Designing a minibinder against ribosomal protein uL10

Target, large ribosomal subunit protein uL10 of Bacillus licheniformis: MSSAIETKKVVVEEITSKLKESKSTIIVDYRGLNVAEVTELRKQLREANVEFKVYKNTMTRRAVEQAELDGLNDFLTGPNAIAFSTEDVVAPAKVLNEFAKKHEALEIKAGVIEGKVSTVEEVKALAELPSREGLLSMLLSVLQAPVRNLALATKAVAEQKEEQGA

Starting binder, 86 residues: SLLERLLRILESNRASYEEAMEIIDKLLMYYGGYKGGEITEEPPPGMKEEDVRAFRFFFELKRITRELYDKTAEAIEKVREKIRNQ

The predicted pose of the binder on its target:
């Protein structure tokens, strides 16, 4: 059996690895959520492949220092939960921001986006992005207009030429 | 007149290219390695190969779209000059 000191080291090392390996990490204050609300949040995060864990601040602060993300420590006041995503930069921010809109007790405090400590404002801006598929659809729609306009211009020139010539 | 119709078409196309560049910037954010709205041709280290290909594709698409924007702006000025000179 590990000693209490070794158990704490294991937890700190776990957090450090997750901070380094994740594309995005979001820190929230979850106090005031009831059991049903926490269960629903965990379900939504799980469906988005986002890991969600509660850690003691002392261990989180130590891990943040080990990962060289010291700017994050200013946001580690009160109890914290951490959402990690290794696959999707946007998913943690989107799920947590949408949940916070419906449940005032959930407060986004800060994030780490691609290794950079990010403010609440930066996390919320990321959460507000349309989906990747939505952005692709918008891009295709916007680029169709120039093609259509060139066809209209070509038709107008052809019509003018028909009126002038034999 | 035909010149006035062409001018409106060119102005519409320029606006479309500007909007497309904004959308491409948002797409680049999804692939990571992008902070503060600044991107470079070289993707950040540690990206998956599929994400590197998407990043490079959208970066190149933005470059081409900017060129189209610039050429459209040039054409607008030429058409405006022709309208002034009849």
């Amino acid at each position: 059996m590990s000693s209490a000191i070794e158990t704490k080291k294991v937890v700190v090392e776990e957090i450090t690895s997750k901070l380094k390996e994740s594309k995005s990490t979001i820190i929230v204050d979850y106090r005031g959520l009831n059991v049903a609300e926490v269960t629903e949040l965990r379900k939504q995060l799980r469906e988005a492949n986002v890991e969600f864990k509660v850690y003691k601040n002392t261990m989180t602060r130590r891990a943040v220092e080990q990962a060289e993300l010291d700017g994050l420590n200013d946001f580690l006041t009160g109890p914290n939960a951490i959402a990690f995503s290794t696959e999707d930069v946007v998913a943690p921010a989107k799920v947590l921001n949408e949940f916070a809109k419906k449940h005032e007790a959930l407060e986004i405090k800060a994030g780490v986006i691609e290794g950079k400590v990010s403010t609440v404002e930066e996390v919320k801006a990321l959460a507000e992005l349309p989906s990747r598929e939505g952005l692709l659809s918008m891009l295709l729609s916007v680029l169709q207009a120039p093609v259509r306009n060139l066809a209209l211009a070509t038709k107008a020139v052809a019509e003018q030429k028909e009126e002038q010539g034999a | 007149s035909l010149l006035e119709r062409l001018l409106r078409i060119l102005e519409s196309n320029r606006a479309s290219y500007e909007e497309a560049m904004e959308i491409i910037d948002k797409l680049l954010m999804y692939y990571g390695g992008y902070k503060g709205g600044e991107i470079t041709e070289e993707p950040p280290p540690g990206m998956k190969e599929e994400d590197v290909r998407a990043f490079r594709f959208f970066f190149e698409l933005k470059r081409i779209t900017r060129e189209l924007y610039d050429k459209t702006a040039e054409a607008i000025e030429k058409v405006r000059e022709k309208i002034r000179n009849q």

The site was a largely nonpolar helical stretch of the target, from L135 to Q160, together with the preceding loop around L129. The binder laid its first helix along this surface, while its second helix reached target K23 and L136. All structures and effects on binding described here were computational predictions, not measurements. Each step mutated the reference, meaning the best design so far.

Step 1. E19M/I23R made predicted binding far weaker. Binder I23 had nestled among target L135, M138, L139 and V142, and binder E19 had also touched V142. The variant could not be placed reliably on the target. Forcing charged arginine into a hydrophobic patch was the likeliest cause, although neither mutation was tested alone.

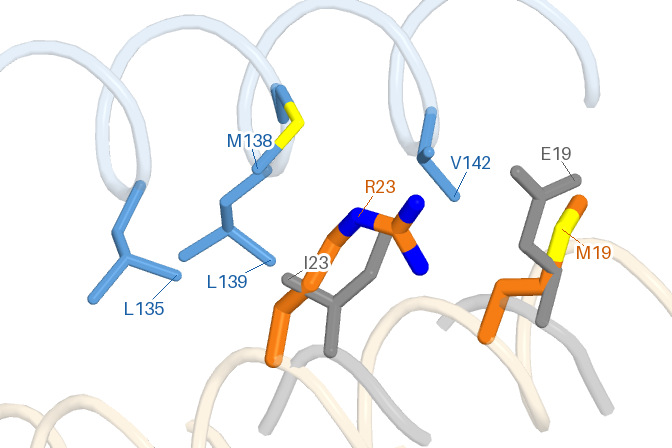
E19M/I23R near target L135, M138, L139 and V142, with old side chains gray, new ones orange and target residues blue. Throughout, dashed lines are the polar contacts of just the one model drawn; only those that persist from model to model count as bonds in the text.

Step 2. With L27Y/F58S, modelled recognition continued essentially unaltered, and the reference stayed. Binder Y27 kept the leucine's contacts with target L135 and L136 and added R132, while the small S58 lost the phenylalanine's contact with target L136. Gain and loss may have cancelled.

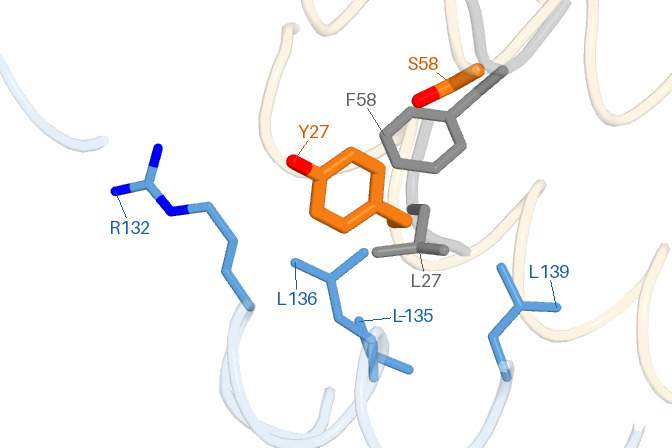
L27Y/F58S near target R132, L135, L136 and L139.

Step 3. The S12E/N13A/E60R variant lost predicted affinity and was dropped. Binder S12 and N13 had both hydrogen-bonded to target N149. Neither replacement did, although A13 still touched target P146. Binder position 60 made no lasting contact either way, so leaving the target's amide without these partners plausibly explained the decline.

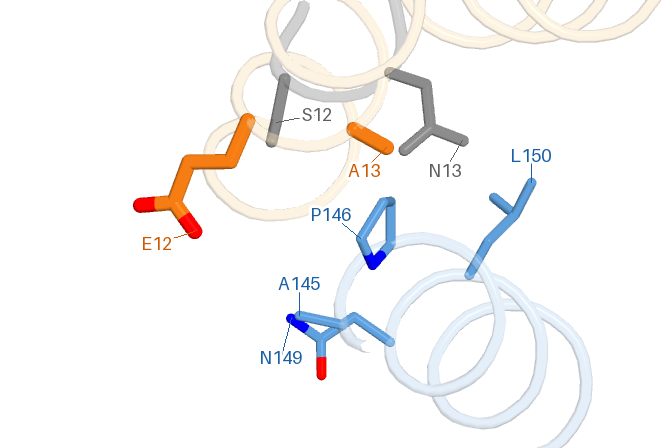
S12E/N13A near target A145, P146, N149 and L150.

Step 4. L2A/K26Q/G33F/E38D was predicted to be neutral and was not kept. Binder A2 traded target A156 for E159 while still touching Q160. Binder Q26 lay against target L129 and L135 as the lysine had. In the binder's loop, F33 found no stable partner, and D38 formed a salt bridge with target K116 without net benefit to the variant.

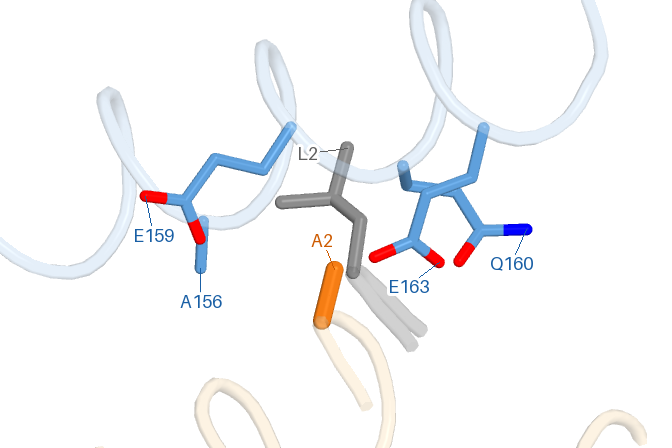
L2A near target A156, E159, Q160 and E163.

Step 5. Y17F/M29I/G32H/G33K made computed binding no different, leaving the start as the reference. Binder F17 rested on target P146 as tyrosine had, suggesting that the hydroxyl was dispensable. Binder I29 only grazed target L129, where methionine had packed. In the binder's loop, H32 brushed target E114 and K33 came to rest against it.

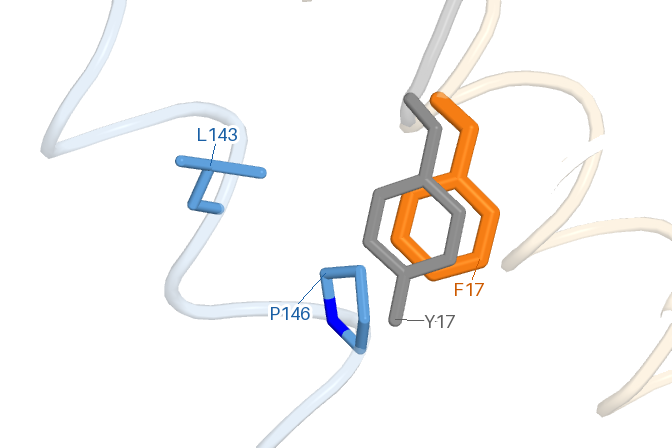
Y17F near target L143 and P146.

Step 6. With R5F/V52A, predicted recognition improved, and the variant became the reference. Binder R5 had made no lasting contact, whereas F5 lay against target L152 and A156, a nonpolar surface suited to an aromatic ring. Binder position 52 stayed out of the interface, so F5 was the more probable contributor, though it was not isolated.

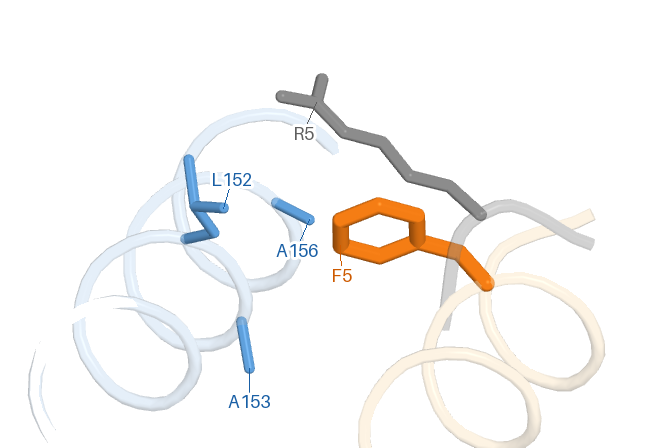
R5F near target L152, A153 and A156.

Step 7. The I9L/M29I/G36I variant gained slightly in predicted affinity and was carried forward. Binder L9 retained target N149 and L152 and also reached A153, perhaps because leucine branches farther from the backbone than isoleucine. Binder I29 maintained the contact with target L129, while I36 gave up the glycine's marginal contact with target K116.

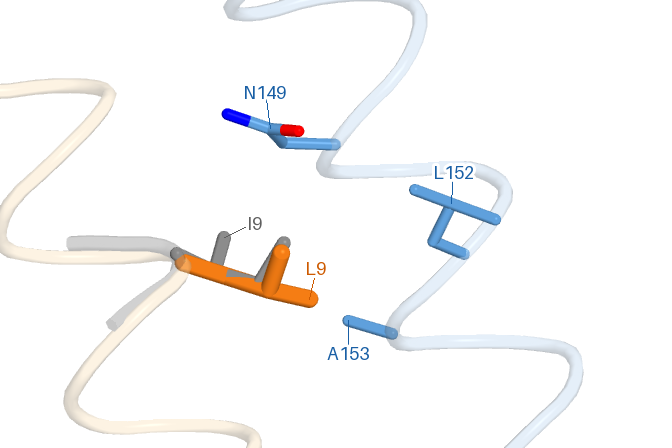
I9L near target N149, L152 and A153.

Step 8. S12E/M47S/T65I/K71L was predicted to be beneficial and became the reference. On the binder's second helix, I65 newly met target L143, plausibly widening the hydrophobic interface. Binder positions 47 and 71 remained without stable target partners. Binder E12 preserved the hydrogen bond to target N149 this time, so glutamate here did not inevitably cause the loss seen in step 3.

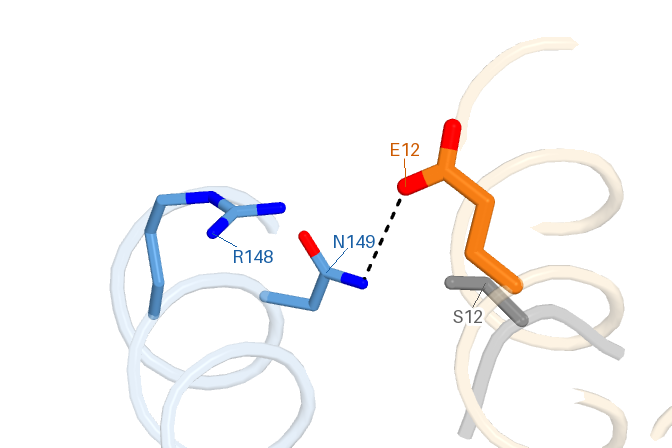
S12E near target R148 and N149.

Step 9. E19K/K26M/F55Q left modelled binding about the same and was set aside. Binder K19 still touched target V142 despite the reversed charge, and binder M26 added target P130 to L129 and L135. Both positions probably contributed through the aliphatic parts of their side chains. Binder position 55 stayed off the target. Elsewhere, hydrogen bonds were rearranged, with the backbone of binder L9 replacing E12 as a partner of target N149.

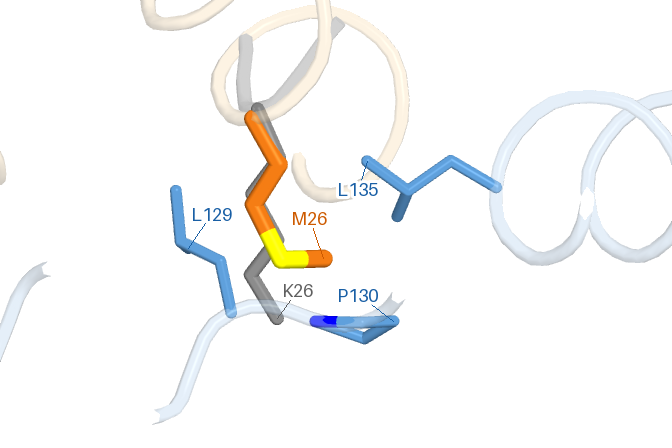
K26M near target L129, P130 and L135.

Step 10. With L2A/L9R/I65W, predicted recognition was essentially unchanged, as was the reference. Binder A2 surrendered most of the leucine's packing. Binder R9 lost target A153 but hydrogen-bonded to N149 and still lay along L152, while binder W65 kept target L143. The new polar contact may have offset the thinner packing.

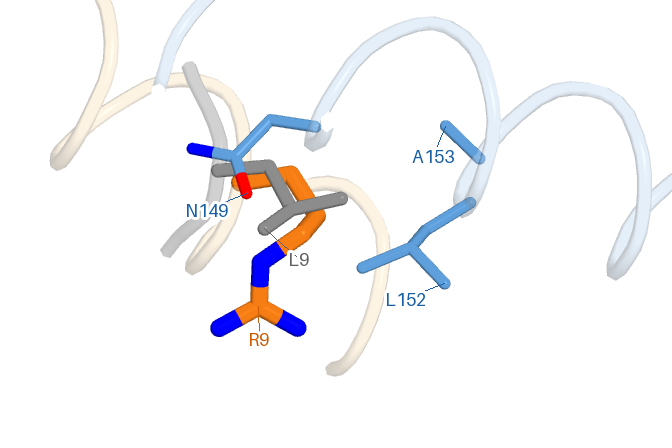
L9R near target N149, L152 and A153.

Step 11. The S16V/E19Y/Y30W variant lost computed affinity and was discarded. Binder V16 added target V142 to P146, and binder Y19 stayed on V142. Binder W30 kept the hydrogen bond to the backbone of target P130 but lost L135, and binder A20 parted from target L143. The bulkier side chains may have kept the helix from seating closely, though none could be blamed individually.

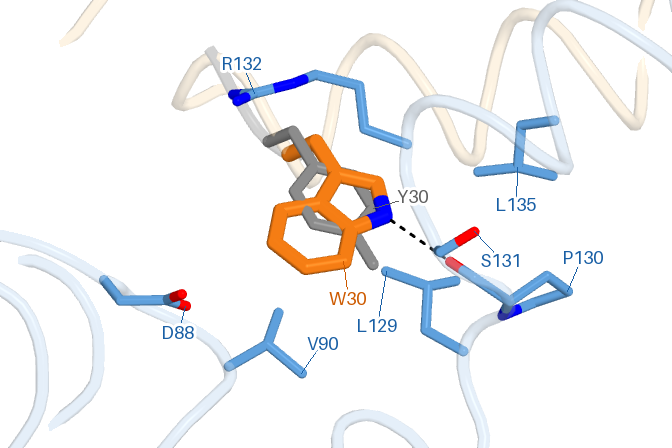
Y30W near target V90, L129, P130, S131, R132 and L135.

Step 12. K35N/K48R was predicted to benefit binding and became the reference. Binder K35 had lacked a stable partner, whereas N35 hydrogen-bonded to the backbone of target I113 and E114 and leaned on K116. A short amide that both donates and accepts hydrogen bonds suits exposed backbone, and it may have anchored the binder's loop. Binder R48 only skimmed target E87, and binder Y31 gained a hydrogen bond to target R132.

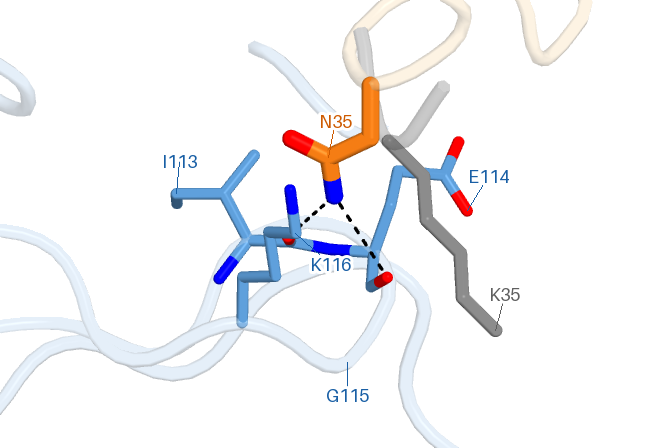
K35N near target I113, E114, G115 and K116.

Step 13. E12Y/D51Q made predicted binding far weaker and was rejected. Binder Y12 lost the hydrogen bond to target N149, and the neutral Q51 could not sustain the salt bridge with target K23. Binder Y34 also slipped off target I113 and L126. Either polar loss could have mattered, and new contacts from the binder's loop evidently did not compensate.

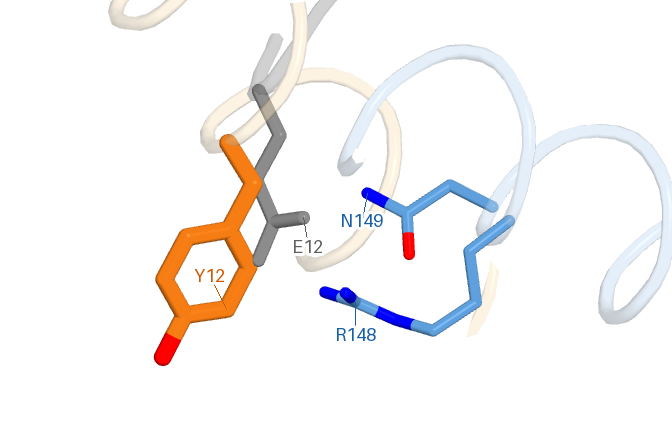
E12Y near target R148 and N149.

Step 14. With F5E/I29L/N35K, modelled recognition deteriorated sharply, and the reference stood. The charged binder E5 left target L152 and scarcely reached A156. Binder L29 made only glancing contacts in place of steady packing on target L129, and binder K35 touched target E114 without the asparagine's backbone hydrogen bonds. Contacts gained in steps 6 and 12 were undone together, so their shares could not be separated.

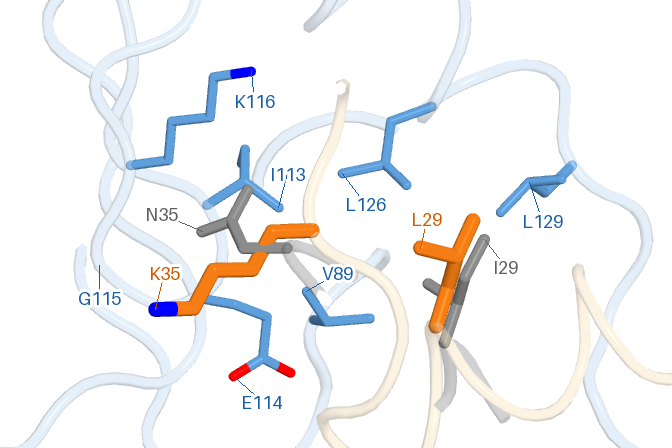
I29L/N35K near target V89, I113, E114, K116, L126 and L129.

The best design overall came from step 12 and was predicted to bind far better than the start. It carried R5F/I9L/S12E/M29I/K35N/G36I/M47S/K48R/V52A/T65I/K71L.

Final binder: SLLEFLLRLLEENRASYEEAMEIIDKLLIYYGGYNIGEITEEPPPGSREEDARAFRFFFELKRIIRELYDLTAEAIEKVREKIRNQ

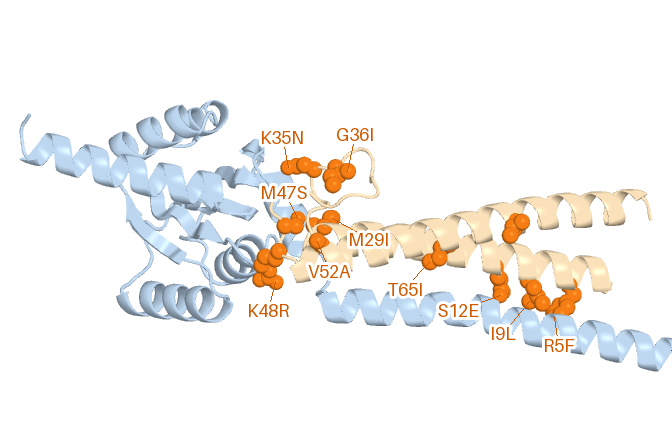
The final complex, with the target pale blue, the binder pale orange and side chains that differ from the start as orange spheres.

For this target, the predictions favored a long nonpolar binder face. Its center was I23, against target L135, M138, L139 and V142, flanked by binder L27 and Y30. Better designs extended it with an aromatic residue at binder position 5 and leucine at 9, both on target L152, and a hydrophobic residue at binder position 65 on target L143.

Around that face, they favored matched polar groups: hydrogen-bonding side chains at binder positions 12 and 13 for target N149, asparagine at binder position 35 for the backbone of target I113 and E114, and an acid at binder position 51 for target K23. Binder positions 2 and 26 appeared tolerant. Since mutations always came in groups, each assignment remained an inference. On that basis, the predictions argued against charge at binder positions 5 and 23, added bulk at 16, 19 and 30 together, and removal of the polar anchors.